The target is a bacterial DUF4254 domain-containing protein: MEKTRRIELIQRSLGLRHKLKVHESSKLPDSHEELAVMLIAKWELEDELHAIEQMLAQSRHDNVQKKRQEMESSKGPLKKKKKV

The starting binder is a nanobody, numbered sequentially along its chain: QVQLVESGGGLVQPGGSLRLSCAASGFIIKDSLMTWVRQAPGKGPEWIAVISEDGTIWRTDSTKGRFTISRDNAKNTLYLQMTSLKPEDTALYYCAKIDLNGGLTYYRGPGTQVTVSS

A model of the two together, with the target as the first chain:
């Protein structure tokens, strides 16, 4: 994943988490119609946040795997030559 | 732990009927605000119906009375009876428990697919 795209996703996830905190502080409605609107709003926010967090988690996992493989490659020959 | 598992979906021809079931565990349906939500491909979720703890029912006008929410408290199971099905009813149907203690939270199952096609 491109660095700029990853930064955009992080920023959006933080905005969604803020919106969810505001939603959690909202006064509960008096009617089923209003409750349904409130539920659907939260449902959409949580779905988008979850999708973004899954993409970011996969990107972090891929980067860790790349760095581990690069470090193992660069250490292989030099690590084998120990002086007695 | 709250678990909801929907079933009863499938392929049906226009004009057909289906009854969706939602088996609940880890809580008592009778004491809970329960709802059905559907989501068609590429569309946002659509609230369909709610049954409250006292049995009061609310339904969205968009289904024009073709869908009926109900529950069996002895079996701890929620139902959605769907009749006169149309292609626009094609969607993933979710059962959800709404919890209002300390703000709105919800728990949902994985959904059951309903496909209405000739």

Every structure and outcome here is a computed prediction, untested by experiment.

Problem: Binder I98 rests on target L39, L104 on L35, M38 and L39, and Y106 on L39, K42, W43 and E46. Do the CDR3 substitutions I98V, L104F and Y106W make this binder stickier to the target?

Solution: No, it is predicted to be less sticky, and the starting binder remains the parent sequence. No reliable bound arrangement emerges. Reshaping three side chains around target L39 may spoil a close fit, though none can be blamed individually.

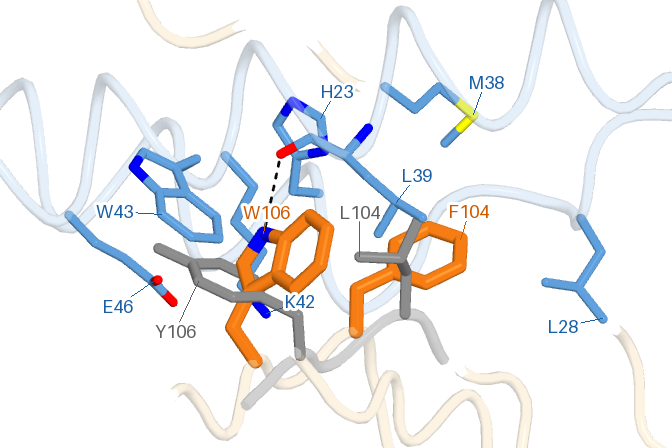
L104F and Y106W are shown near target M38, L39, W43 and E46, with old side chains gray, new ones orange and target residues blue. Throughout, dashed lines are the polar contacts of just the one model drawn; a bond that most other predictions lack is treated as absent in the text.

Problem: Binder I98 and L104 both lean on target L39. Should we expect I98Y with L104N to leave binding intact, or change it?

Solution: Expect a change for the worse. The mutant cannot be placed with confidence. Tyrosine may be too bulky, or asparagine too polar for this greasy patch.

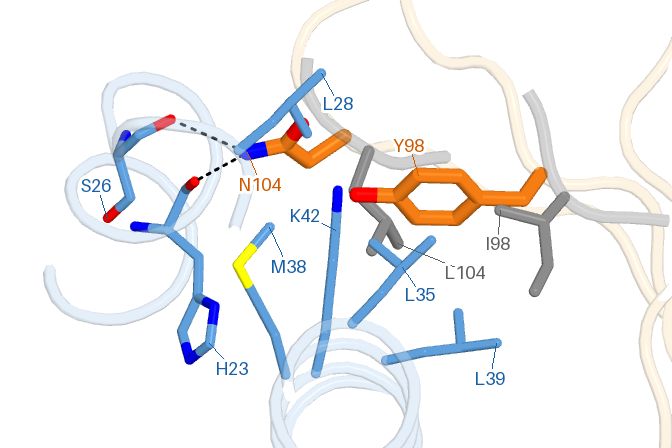
I98Y and L104N appear with target L35, M38 and L39.

Problem: Binder W58, in CDR2, lies against target H32 and E33, L104 covers the patch around M38, and T105 grazes K42. Is the W58L, L104D, T105E mutant a stronger binder than the parent sequence?

Solution: No, it is predicted to be weaker, and its position is uncertain. Burying aspartate among hydrophobic residues is a plausible cost, but the other substitutions may contribute.

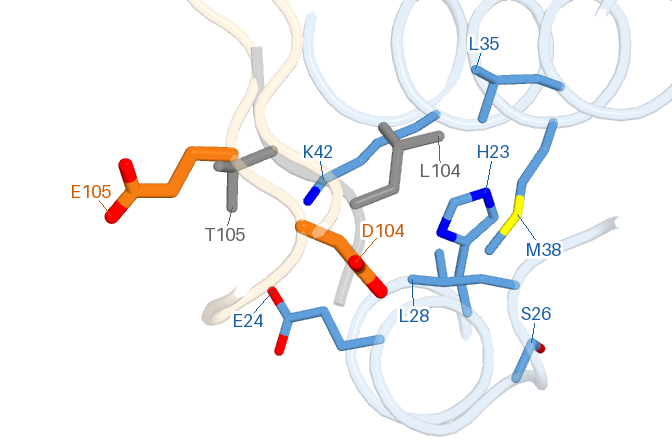
L104D and T105E are laid onto the parent's pose beside target L35, M38 and K42.

Problem: Binder A96, at the base of CDR3, just reaches target W43. Does A96W make the binder stickier?

Solution: No, it is computed to be less sticky, with no dependable pose. There is probably too little room for so large a ring.

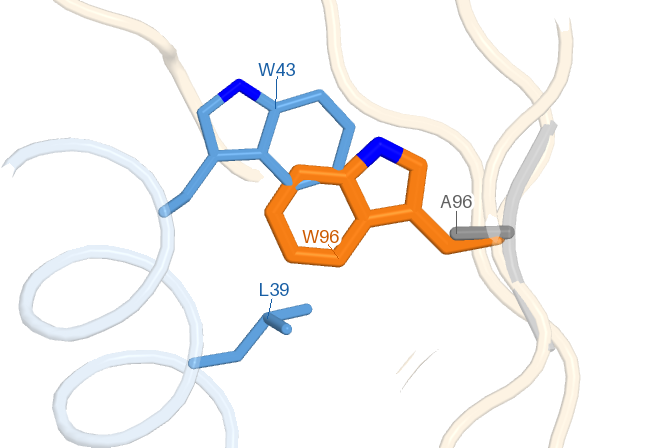
A96W is overlaid on the parent's pose near target L39 and W43.

Problem: Binder L33, in CDR1, sits against target L35. Should we expect L33I to leave binding intact, or change it?

Solution: Expect it to stay about intact, so the parent sequence is kept. Isoleucine finds no lasting contact, and binder W58 loses its contact with target E33. Both interactions appear to contribute little.

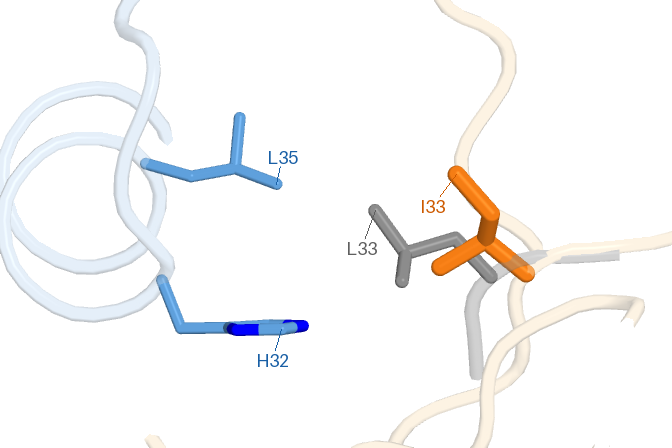
L33I is shown with target H32 and L35.

Problem: Binder L100, in CDR3, nestles against target L28 and L35. Is the L100D mutant a stronger binder than the parent sequence?

Solution: No, the prediction is weaker binding, without a well-defined complex. Aspartate likely pays to shed water beside leucines that offer its charge no partner.

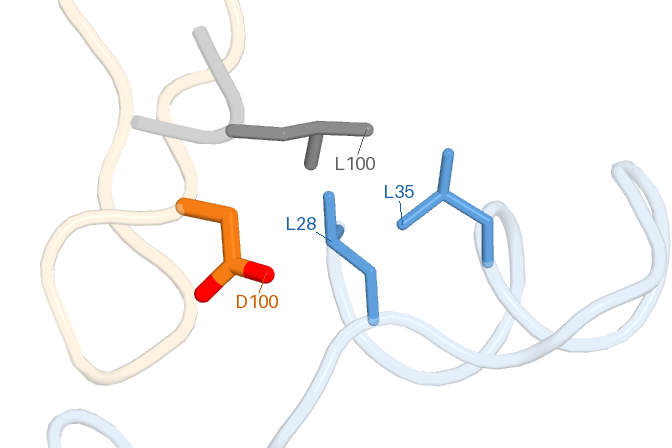
L100D appears beside target L28 and L35.

Problem: Binder I98 contacts target L39. Does I98T alone make the binder stickier?

Solution: No, it is modelled as less sticky, and its placement is unresolved. Threonine keeps the branched shape but is shorter and carries a hydroxyl, suggesting that nonpolar reach matters here.

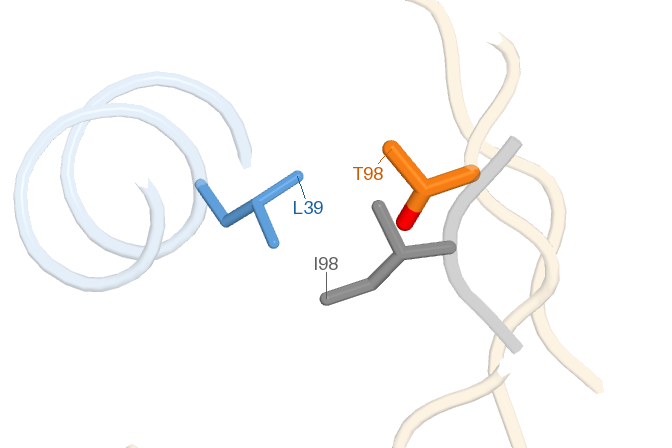
I98T is drawn with target L39.

Problem: Binder G103, in CDR3, skims target L28, while Y106 spans L39, K42 and W43 and hydrogen-bonds to E46. Should we expect G103K with Y106N to preserve binding, or change it?

Solution: The predicted change is for the worse, and no trustworthy pose results. Losing the broad tyrosine ring is a likely cause, although the lysine could also disturb the loop.

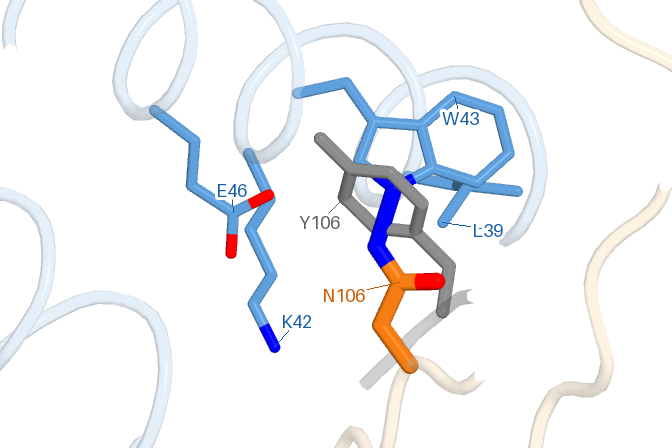
Y106N is shown among target L39, K42, W43 and E46.

Problem: Binder L100 meets target L28 and L35, and Y106 lies along the helix bearing W43. Is the L100Y, Y106S mutant a stronger binder than the parent sequence?

Solution: No, it is expected to be weaker. Its contacts cannot be read reliably. Serine probably covers too little of the helix, and the effect of the new tyrosine cannot be separated out.

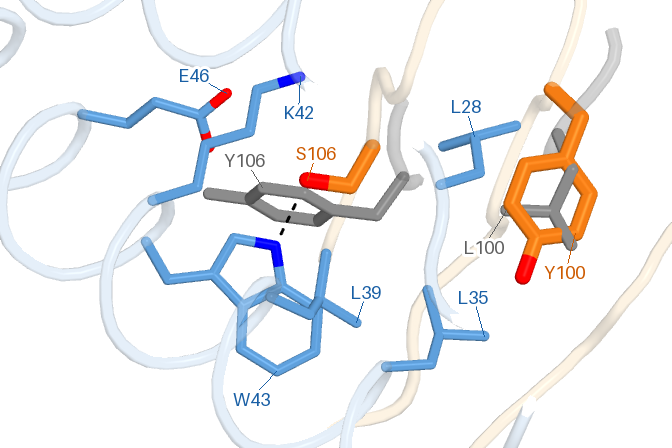
L100Y and Y106S appear with target L28, L35, W43 and E46.

Problem: Binder S52, in CDR2, brushes target H32. Does S52L make the binder stickier?

Solution: No, less sticky is the prediction. No convincing complex is available to explain why. Leucine's branched, wholly nonpolar side chain may suit this spot poorly.

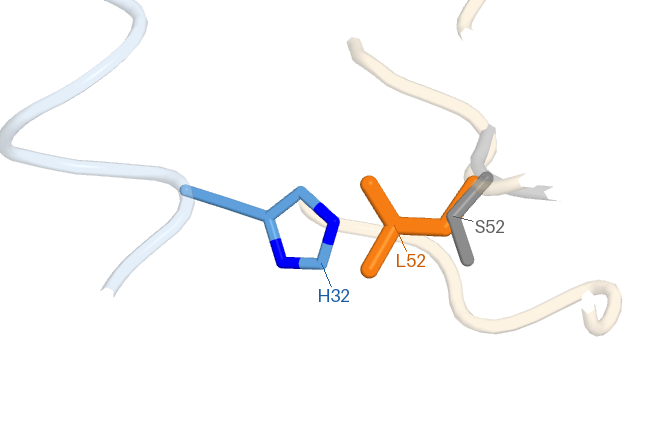
S52L is superimposed on the parent's pose next to target H32.

Problem: Binder T56, in CDR2, rests on target H32, and G103 hardly reaches L28. Should we expect T56N with G103S to leave binding intact, or change it?

Solution: Expect a change for the better, and this mutant becomes the parent sequence. Binder N56 has no stable contact, whereas S103 now sits against target E24. A small polar side chain plausibly suits that acidic neighbor, though this pair alone cannot assign the credit.

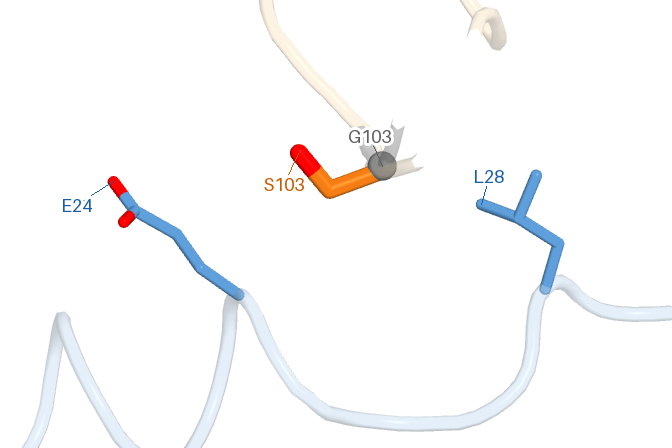
G103S is shown with target E24 and L28.

Problem: Binder V50, in CDR2, contacts target H32, T105 grazes K42, and Y106 hydrogen-bonds to E46. Do V50S, T105W and Y106W make the binder stickier?

Solution: No, it is predicted to be less sticky. Binder S50 gains a hydrogen bond to target H32, and W105 only skims E24 and K42. Binder W106 covers the same residues as tyrosine but loses the bond to target E46. That loss may matter, as may the removal of valine's packing.

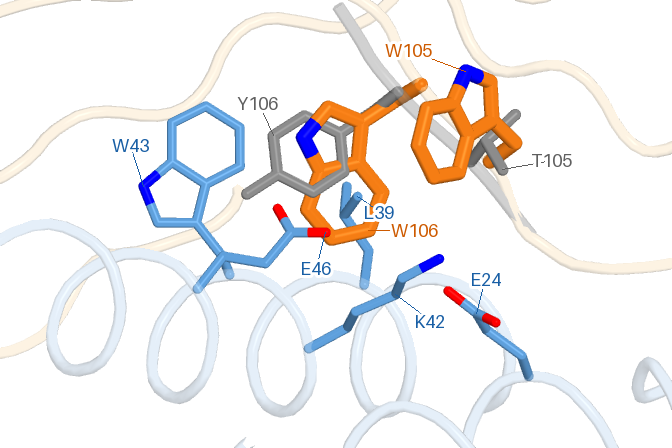
T105W and Y106W appear with target E24, K42, W43 and E46.

Problem: Binder S52 and N56 now lack consistent target contacts, and T105 lightly touches target K42. Is the S52Y, N56D, T105S mutant a stronger binder than the parent sequence?

Solution: Yes, it is predicted to be stronger, and all three substitutions carry forward. Binder Y52 brushes target H32 and L35, D56 has no regular partner, and S105 still grazes K42. Elsewhere, binder L104 gains contact with target H23. The interface may settle differently, but these modest changes do not clearly explain the gain.

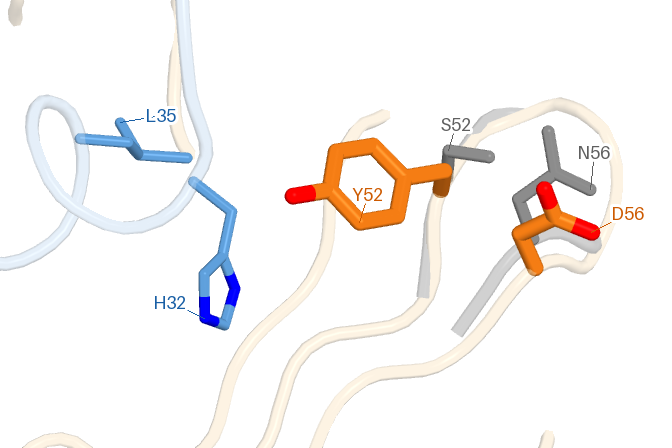
S52Y and N56D are drawn with target H32 and L35.

Problem: Binder L100 now lies against target L28 and P29. Should we expect L100E to leave binding intact, or change it?

Solution: Expect a large change for the worse, with no credible bound pose. As with aspartate, the likely trouble is a negative charge facing nonpolar residues, and glutamate's extra length offers no rescue.

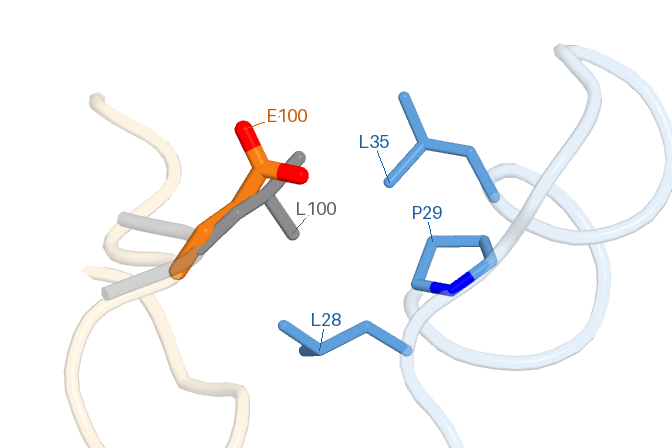
L100E is laid onto the parent's pose near target L28, P29 and L35.

Problem: Binder S103 sits against target E24. Is the S103G mutant a stronger binder than the parent sequence?

Solution: No, it is computed to be weaker, so serine stays. Glycine only skims target E24 and L28. Binder Y52 gains packing and a hydrogen bond with target H32, but binder W58 loses its own bond to that histidine, and I98 slips off target L39. This single reversal suggests that serine helps, through its own contact or by steadying CDR3.

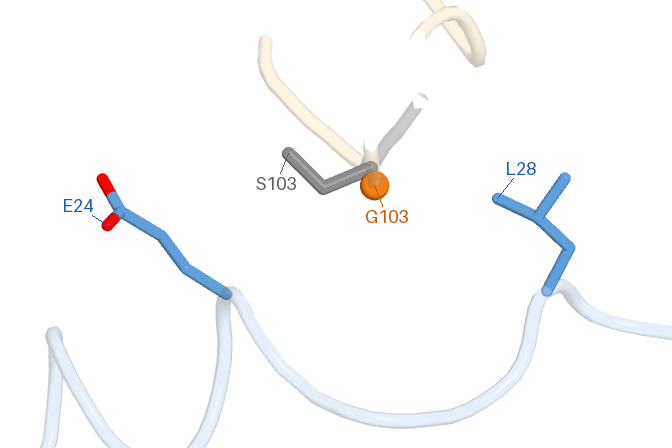
S103G appears beside target E24 and L28.

Problem: Binder W58 both leans on and hydrogen-bonds to target H32. Does W58Y make the binder stickier?

Solution: Yes, it is predicted to be stickier, and the substitution is kept. Binder Y58 still rests on target H32, without the hydrogen bond. Binder Y52 now settles against that histidine and V37 against target I40, while binder W47 loses contact with target H32, L35 and L39. The smaller ring may let its neighbors seat better.

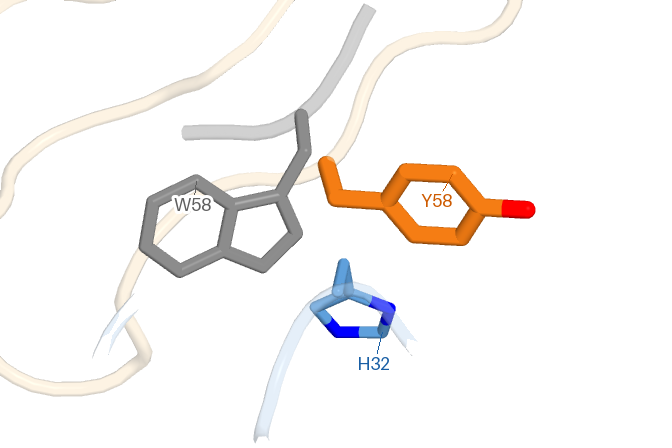
W58Y is shown with target H32.

The best design overall carries S52Y, T56D, W58Y, G103S and T105S, and is predicted to bind far better than the starting nanobody: QVQLVESGGGLVQPGGSLRLSCAASGFIIKDSLMTWVRQAPGKGPEWIAVIYEDGDIYRTDSTKGRFTISRDNAKNTLYLQMTSLKPEDTALYYCAKIDLNGSLSYYRGPGTQVTVSS

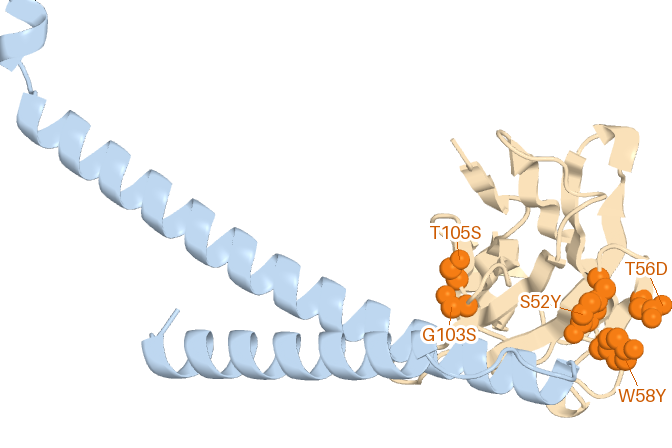
The final complex shows the target in pale blue and the binder in pale orange, with side chains that differ from the start as orange spheres.

What, then, does this target want? The predictions favor hydrophobic CDR3 side chains against its largely helical surface. In the confidently modelled final complex, binder I98 covers target L35 and L39, L100 meets L28 and P29, and L104 covers H23, M38 and L39 while its backbone hydrogen-bonds to K42. Binder Y106 supplies both a broad ring and a hydrogen bond to target E46, although it is only ever replaced alongside other substitutions.

The framework also carries the modelled interface, though no mutant tests it. Binder V37, P45, W47 and Y94 cover the region around target I40 and W43, and binder R108 forms a salt bridge with target D47. Around this core, the predictions favor serine at binder position 103, facing target E24, and tyrosine at 58, facing target H32. Tyrosine at binder position 52 joins that contact, but its own benefit is not isolated.

The predictions disfavor acidic residues at binder position 100, threonine at 98, tryptophan at 96 and leucine at 52. Every combination that replaces binder L104 or Y106 also fares worse. They favor keeping the hydrophobic core and adjusting the side chains around it.